The target is a HEPN domain-containing protein from Thermoprotei, and the sequence used here may be one domain of a longer chain. HEPN domains are small helical folds, often found in prokaryotic toxin-antitoxin systems. The binder is a 91-residue minibinder. Structures and outcomes alike are computed, not measured: a structure prediction model scores each interface, and that score decides how a replacement is judged.

Target sequence: MSYDIAEEFLRRAKDYLRASELLFQQGFYDASALNSEVSAQLSLKGLLYKLGVEPSRTHGIRELLSLVYTRLGDERIRDFIRDNREKLIILENIRGKSQYGLPPVSKDEAEIALFITKEILKIVESLWNL

Starting binder sequence: MSSEKKEELFEEAQEELIELLSQPEIDEEKLARILALQAELIMLGDKPQGFSILRAAKGNPELQRLFIRMFSDVRDDMSEEEVLEEFEKSE

Predicted starting complex, target first:
Amino acid sequence: MSYDIAEEFLRRAKDYLRASELLFQQGFYDASALNSEVSAQLSLKGLLYKLGVEPSRTHGIRELLSLVYTRLGDERIRDFIRDNREKLIILENIRGKSQYGLPPVSKDEAEIALFITKEILKIVESLWNL
Amino acid sequence: MSSEKKEELFEEAQEELIELLSQPEIDEEKLARILALQAELIMLGDKPQGFSILRAAKGNPELQRLFIRMFSDVRDDMSEEEVLEEFEKSE
């Protein structure tokens, strides 16, 4: 068993989170937020692969969380989505903050993206070995 | 931003990335700068500017393969195979 797509996704997600932390520390808030969003995406996709669900490449963070909820029936996931709606929208919008007509990611937005990505990683890890 | 000015910004970013990648040792500050330039070139550029990271790794197939994966992870609208195919067409 030398390759496991779910484990590879989770490992890469943790690397992107570590990169996001470094970028935030160094003041590169746009790049930090981007690495947070990629980390959250990969962690949720990794969990979905482990659960036998193949995610779409175009799913947003809340859609990925909803797929996990649908698969597991864990109400804490639905509560997380509801309670963190605005933060999850901020994270989702990071990819859409291209330089065409959008303002740069602020320190506050990058901090929120980093925070909510860490919370998503906690959820994914807590569910990883069910 | 005009196409000419945008291209100048990305050419400068590519040159800085090549210089940083040529260094024998990378401290945390340089690593953060490399990661920031990667994000700028891949996500904020159009496809030709985003391919600059792959051009910077030309001559190092293992590094190119890594950057193709990072490109695809960051731009979720392209698979690794699509990244390689589009890059080869741009050559």
């Amino acid at each position: 068993m030398s390759y496991d797509i779910a484990e590879e996704f989770l490992r890469r997600a943790k690397d992107y989170l570590r990169a996001s932390e470094l970028l935030f520390q160094q003041g590169f808030y746009d790049a930090s937020a981007l690495n947070s969003e990629v980390s959250a995406q990969l962690s949720l996709k990794g969990l979905l692969y482990k659960l036998g669900v193949e995610p779409s490449r175009t799913h947003g963070i809340r859609e990925l969380l909803s797929l996990v909820y649908t698969r597991l029936g864990d109400e804490r996931i639905r509560d997380f989505i509801r309670d963190n709606r605005e933060k999850l929208i901020i994270l989702e919008n990071i990819r859409g903050k291209s330089q065409y007509g959008l303002p740069p990611v602020s320190k506050d937005e990058a901090e929120i993206a980093l925070f909510i990505t860490k919370e998503i990683l906690k959820i994914v890890e807590s569910l990883w070995n069910l | 931003m005009s196409s000419e000015k945008k291209e100048e910004l990305f050419e400068e970013a590519q040159e800085e990335l090549i210089e940083l990648l040529s260094q024998p040792e990378i401290d945390e500050e340089k690593l953060a700068r490399i990661l920031a330039l990667q994000a700028e070139l891949i996500m904020l550029g159009d496809k030709p500017q985003g391919f600059s990271i792959l051009r910077a790794a030309k001559g190092n197939p293992e590094l190119q393969r890594l950057f193709i994966r990072m490109f695809s992870d960051v731009r979720d609208d392209m698979s690794e195979e699509e990244v390689l195919e589009e890059f080869e067409k741009s050559e």

The site on the target is a mostly helical surface with two characters. One part is greasy, built from L22, L23, F28, A31 and L34. The other is polar and rich in positive charge, with R12, R57 and R95 alongside the acidic E8 and the aromatic Y16.

The starting binder covers the greasy part with its helix 2, where E28, L31, A32, R33, L35, A36, A39 and M43 all make contact. Helix 4 and the loop after it face the charged part. There R69 pairs with the target's E8, D73 with R12, and D76 with R95. This design is the first template.

Step 1: K6S and D73E

The binder's K6, on helix 1, lies against the target's Y100. D73, on helix 4, is busier: it forms a salt bridge with R12, a hydrogen bond to Y16 and a backbone hydrogen bond to R95, and it also touches L42. The first replacement shortens K6 to serine, and the second lengthens D73 by one carbon while keeping its charge. The modelled interface deteriorates sharply, and the template stays. The model no longer settles on a confident placement, so no new contacts can be read. The longer acid may fit poorly in so crowded a spot, but the loss of K6 could matter too.

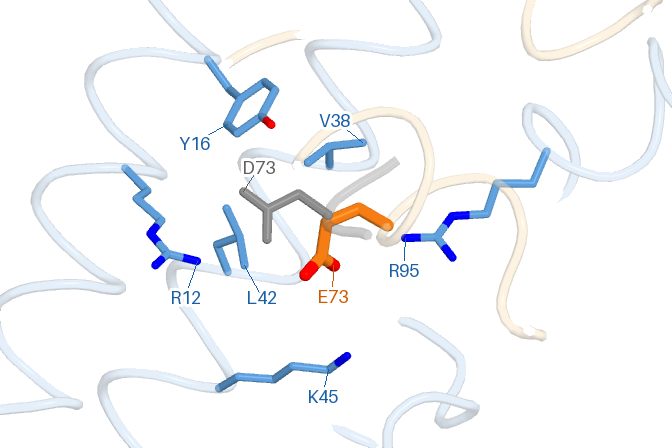
D73E on the binder in close-up, old side chain gray and new one orange, with the target's R12, Y16, V38, L42, K45 and R95 in blue. These views use one predicted model apiece and draw its polar contacts as dashes; the text counts only contacts that most of the models share.

Step 2: E29L

E29 sits on helix 2 at the margin of the interface, where it only grazes the target's Q26. Leucine replaces its charge with a greasy side chain. The variant underperforms the template in silico by a wide margin and is dropped. Its predicted placement is too uncertain to show what L29 touches. A plausible reason is that a bulky greasy group gains little beside a polar glutamine.

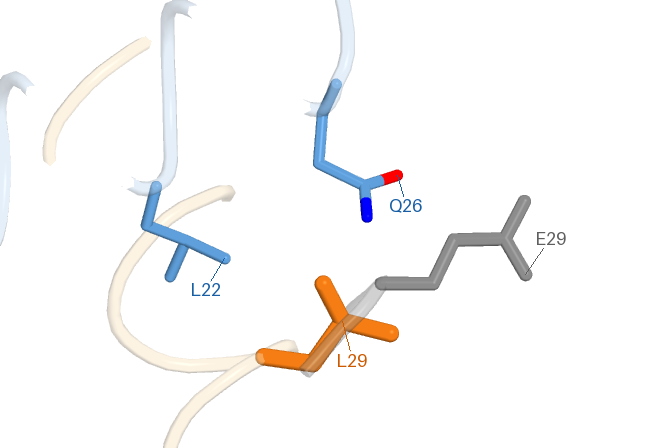
E29L laid onto the earlier design's pose, with the target's L22 and Q26.

Step 3: A32M and D77Y

A32 is in the middle of helix 2, a small side chain against the target's L22, Q26 and F28. D77, in the loop after helix 4, just reaches R57. The replacements put a long methionine at 32 and a large aromatic ring at 77. Again the modelled interface deteriorates badly, and the template is unchanged. No trustworthy pose remains to compare. Methionine may simply be too big for the space alanine fills, though tyrosine's share of the damage cannot be separated.

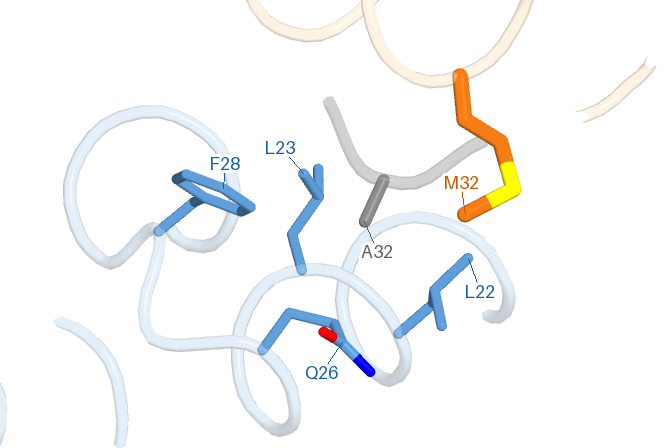
A32M laid onto the earlier design's pose, with the target's L22, L23, Q26 and F28.

Step 4: A39M

A39 lies further along helix 2, touching the target's A31. Methionine is much larger and still greasy. With this replacement the modelled interface improves, and the A39M design becomes the template. M39 keeps A31 and adds L34. Elsewhere, M43 loses its contact with R95 and S72 loses a hydrogen bond to R57. The likely gain is more greasy surface buried against A31 and L34.

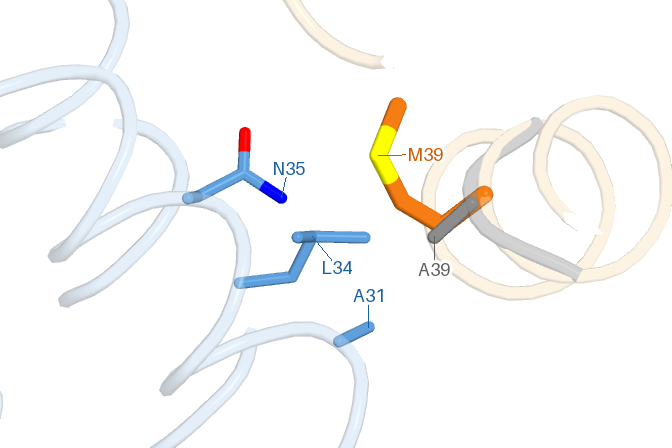
A39M on the binder, with the target's A31, L34 and N35.

Step 5: A36I and V83L

A36, one turn before M39 on helix 2, rests against the target's F28. V83, on helix 5, has no steady contact with the target. Both replacements enlarge a greasy side chain. The pair falls far below the template in silico, which therefore stands. The model loses confidence in the placement, leaving no contacts to interpret. Extra bulk at 36 could crowd the helix against F28, but V83L was changed at the same time.

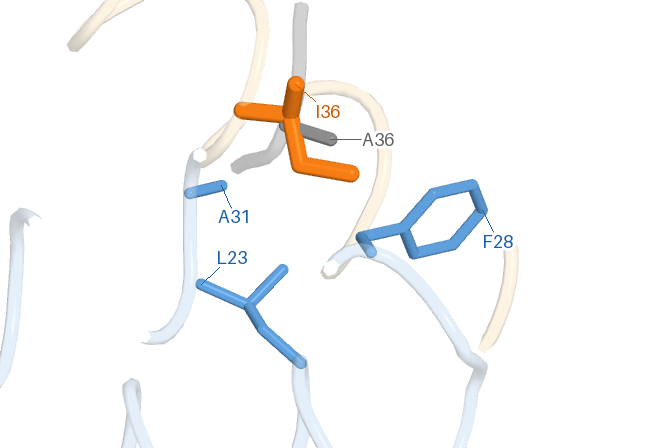
A36I on the binder, with the target's L23, F28 and A31.

Step 6: Q38A and D76G

Q38 is on helix 2 and makes no steady contact. D76, in the loop after helix 4, gives a backbone hydrogen bond to the target's R57 and lies against R95. The replacements trim 38 to alanine and strip 76 of its side chain and its negative charge. This variant outperforms the template in silico and takes its place. A38 still touches nothing steadily, and G76 only brushes R57 and R95. Meanwhile the binder's E82, on helix 5, gains a salt bridge with R57. That new charge pairing may help offset the loss of D76, but nothing here shows which replacement matters more.

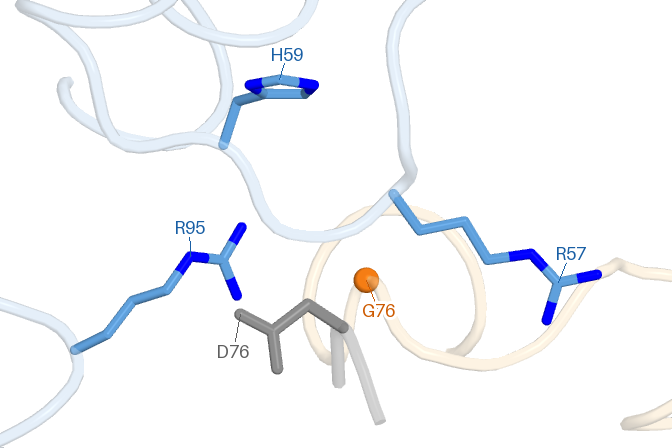
D76G on the binder, with the target's R57, H59 and R95.

Step 7: E28R and R75I

E28, near the start of helix 2, lies along the target's L22. R75, near the end of helix 4, has only a marginal contact with R95. One replacement reverses a charge and the other swaps a charge for a greasy branched side chain. The modelled interface deteriorates severely, so the template is kept. With no dependable pose, the contacts cannot explain the result or divide the blame between the two.

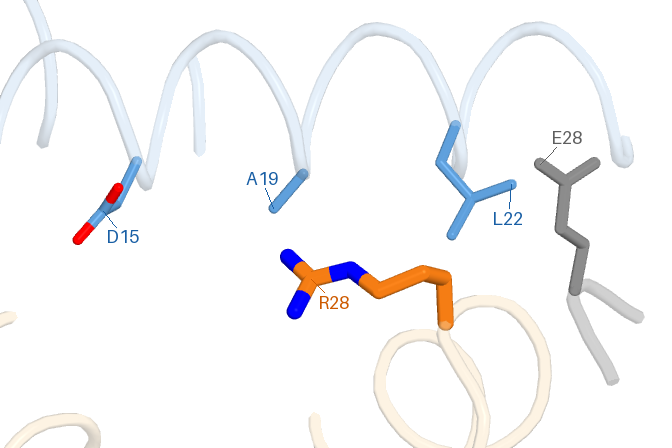
E28R laid onto the earlier design's pose, with the target's D15, A19 and L22.

Step 8: K5E

K5, on helix 1, has no steady contact with the target. Glutamate reverses its charge. The modelled interface holds level with the template, which is not replaced. E5 makes no steady contact either, which fits a position too remote for its charge to count for much.

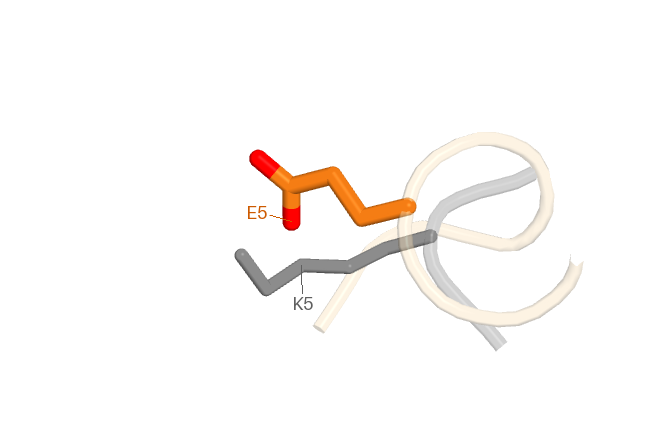
K5E on the binder, with no target residue close enough to be drawn.

Step 9: E40K

E40 is on helix 2, next in sequence to M39, yet it has no steady contact with the target. Lysine turns its negative charge positive. In silico the variant performs about as well as the template, and the template carries on. K40 also stays clear of the target, so this side of the helix probably faces away from it.

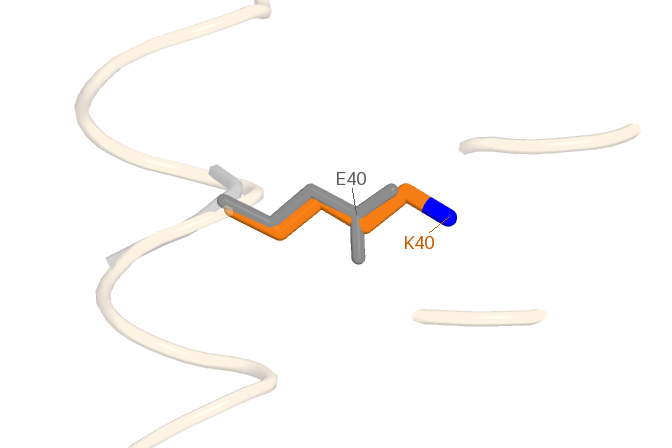
E40K on the binder, with no target residue close enough to be drawn.

Step 10: M39H and M43Q

In the template, M39 covers the target's A31 and L34, while M43, one turn later on helix 2, reaches L34, S98 and Q99. Both methionines give way to more polar side chains. The variant underperforms by a large margin in silico and is set aside. H39 keeps L34 but loses A31, and Q43 keeps L34 but loses S98 and Q99. Polar groups are probably a poor match for the greasy surface around L34.

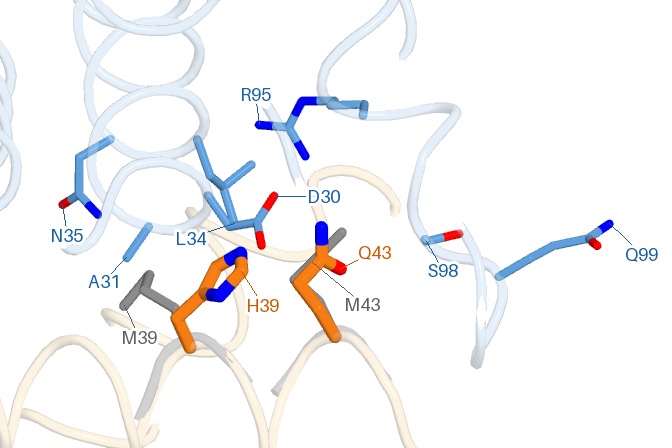
M43Q and M39H on the binder, with the target's D30, A31, L34, N35, R95, S98 and Q99.

Step 11: M39H

Here the same histidine is tested alone, with M43 left in place. M39 again starts from its contacts with the target's A31 and L34. The modelled interface deteriorates, though less than with both replacements together, and the template remains. H39 still touches both A31 and L34, so the list of contacts does not account for the drop. Histidine's greater polarity is a possible reason. The comparison also suggests that M43Q adds harm of its own.

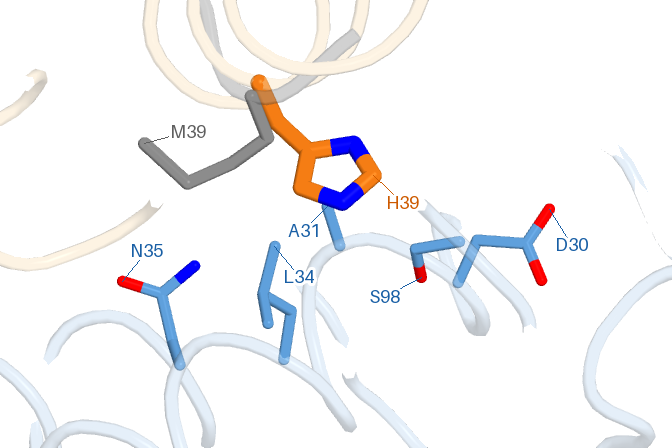
M39H on the binder, with the target's D30, A31, L34, N35 and S98.

Step 12: R33L and L44M

R33, on helix 2, lies against the target's F28, and L44, near that helix's end, skims S98. Leucine at 33 removes a positive charge, while methionine at 44 swaps one greasy side chain for another. The pair underperforms the template in silico and is not adopted. L33 still touches F28, and M44 loses its slight hold on S98. These small changes do not explain the outcome, and the two replacements cannot be told apart.

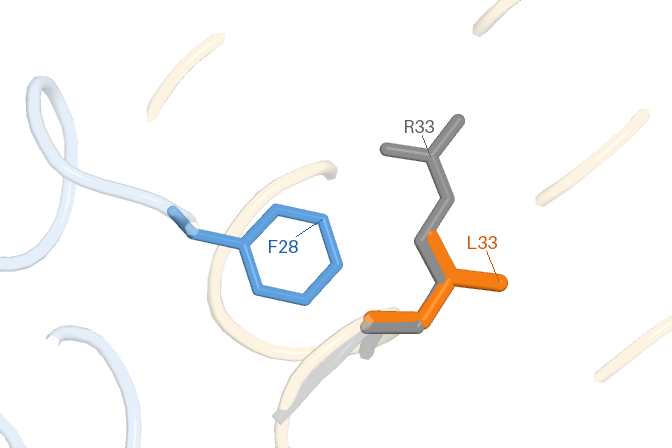
R33L on the binder, with the target's F28.

Step 13: R69D

R69, on helix 4, forms a salt bridge with the target's E8, although it also lies against R12, which carries the same positive charge. Aspartate reverses the charge at 69. The modelled interface deteriorates, and the template keeps R69. D69 now pairs with R12, but the link to E8 is gone, and so is the salt bridge between the binder's E82 and R57. One likely reason is that R12 already has an acidic partner in D73, whereas E8 loses its only one.

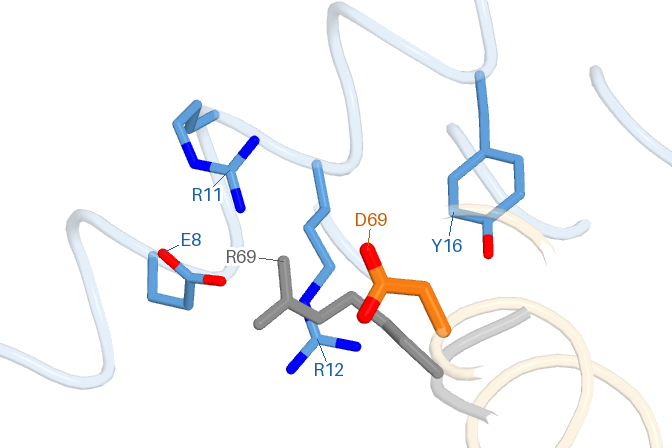
R69D on the binder, with the target's E8, R11, R12 and Y16.

Step 14: L44Y and M78L

L44 slightly touches the target's S98, and M78, in the loop before helix 5, slightly touches R57. Tyrosine brings a large ring and a hydroxyl to 44, and leucine reshapes the greasy side chain at 78. In silico the variant falls short of the template, which stays. Y44 does gain contacts, touching L34, S98 and Q99 and hydrogen bonding to the backbone of R95 and S98. But L78 has no steady contact, L35 loses L23, and E82 loses its salt bridge with R57. The local gain may cost contacts elsewhere, with either replacement responsible.

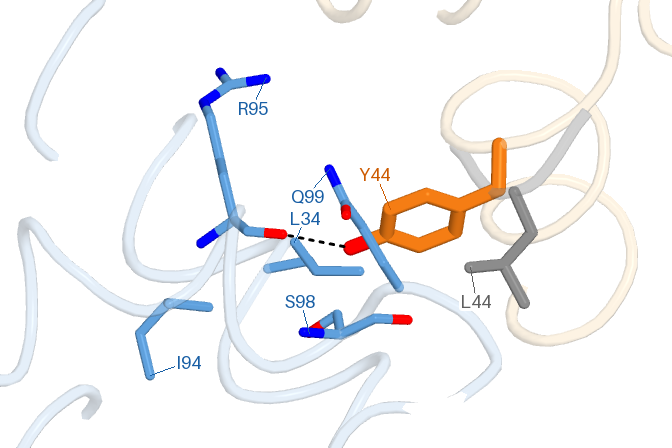
L44Y on the binder, with the target's L34, I94, R95, S98 and Q99.

Step 15: E29A and D77E

E29 still only grazes the target's Q26, and D77 gives a backbone hydrogen bond to R57. Alanine cuts 29 down to a small neutral side chain, and glutamate lengthens 77 without changing its charge. The modelled interface neither gains nor loses noticeably, and the template is retained. A29 grazes Q26 as before, and E77 keeps the backbone hydrogen bond. Since that bond does not come from the side chain, a similar acid can plausibly stand in at 77.

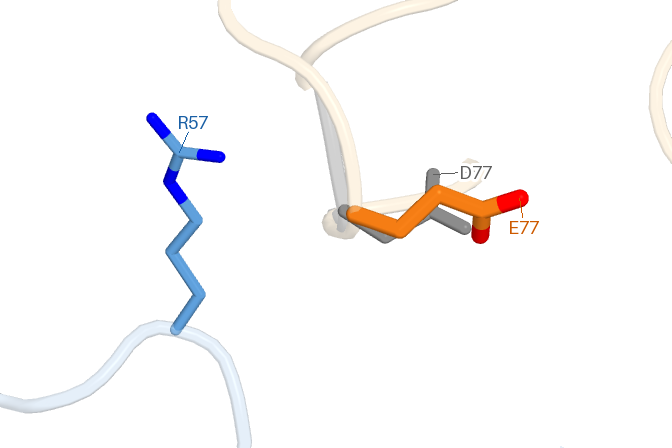
D77E on the binder, with the target's R57.

Step 16: A32V

A32 holds its central place on helix 2, against the target's L22, Q26 and F28. Valine is only modestly larger, but it is branched. Even so, the modelled interface deteriorates sharply, and the template is kept. V32 touches L23, Q26 and F28 but no longer L22. Its neighbors suffer too: E28 and L31 lose L22, and L35 loses L23. The added bulk probably pushes helix 2 out of its close fit.

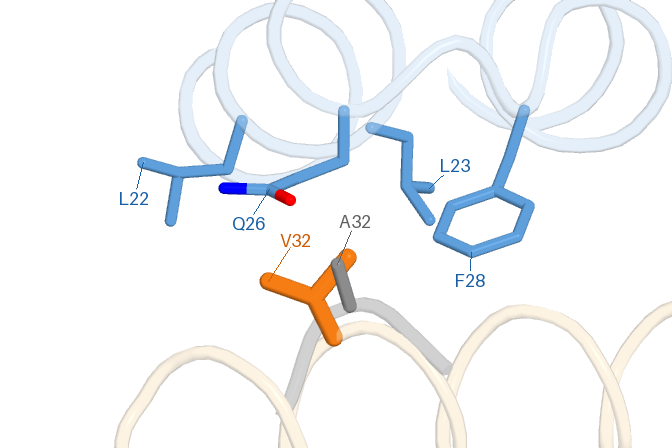
A32V on the binder, with the target's L22, L23, Q26 and F28.

The best design overall is therefore the one from step 6, carrying A39M, Q38A and D76G. It far outperforms the starting design in silico, and its predicted interface is confident.

Final binder sequence: MSSEKKEELFEEAQEELIELLSQPEIDEEKLARILALAMELIMLGDKPQGFSILRAAKGNPELQRLFIRMFSDVRGDMSEEEVLEEFEKSE

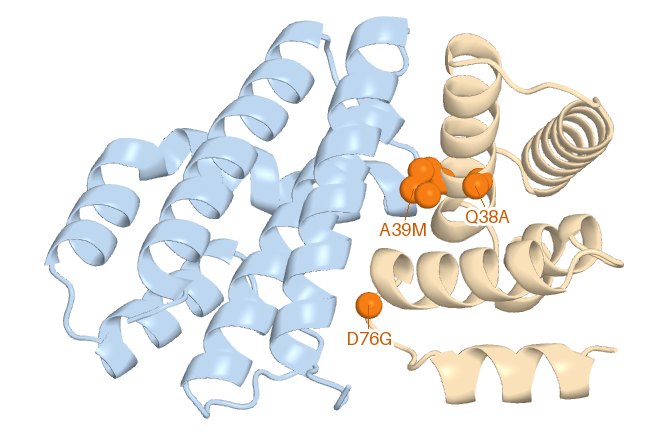
The whole final complex, with the target pale blue, the binder pale orange and the side chains that differ from the start shown as orange spheres.

What this target wants from a binder

The predictions favor a closely fitted helix 2 over the target's greasy patch. Position 32 needs a small side chain: valine alone fails badly, and methionine fails in a pair. Position 36 may be similar, though its only test came with V83L. Position 39 has room for a long greasy side chain over A31 and L34, where methionine beats both alanine and histidine. Methionine also looks right at 43, with the caution that glutamine was tried there only alongside M39H.

On helix 4, the predictions favor a positive charge at 69 to meet the target's E8. They keep aspartate at 73, facing R12 and Y16, though glutamate was tested only together with K6S. At 76, glycine is acceptable in combination with Q38A, in a design where E82 pairs with R57.

What to avoid is extra bulk where helix 2 lies closest, polar side chains over A31 and L34, and an acid at 69. A large greasy group at 29 is also disfavored. Charge swaps at 5 and 40, away from the target, make little predicted difference. New contacts are no guarantee either, as L44Y with M78L shows: a replacement has to preserve the rest of the interface as well.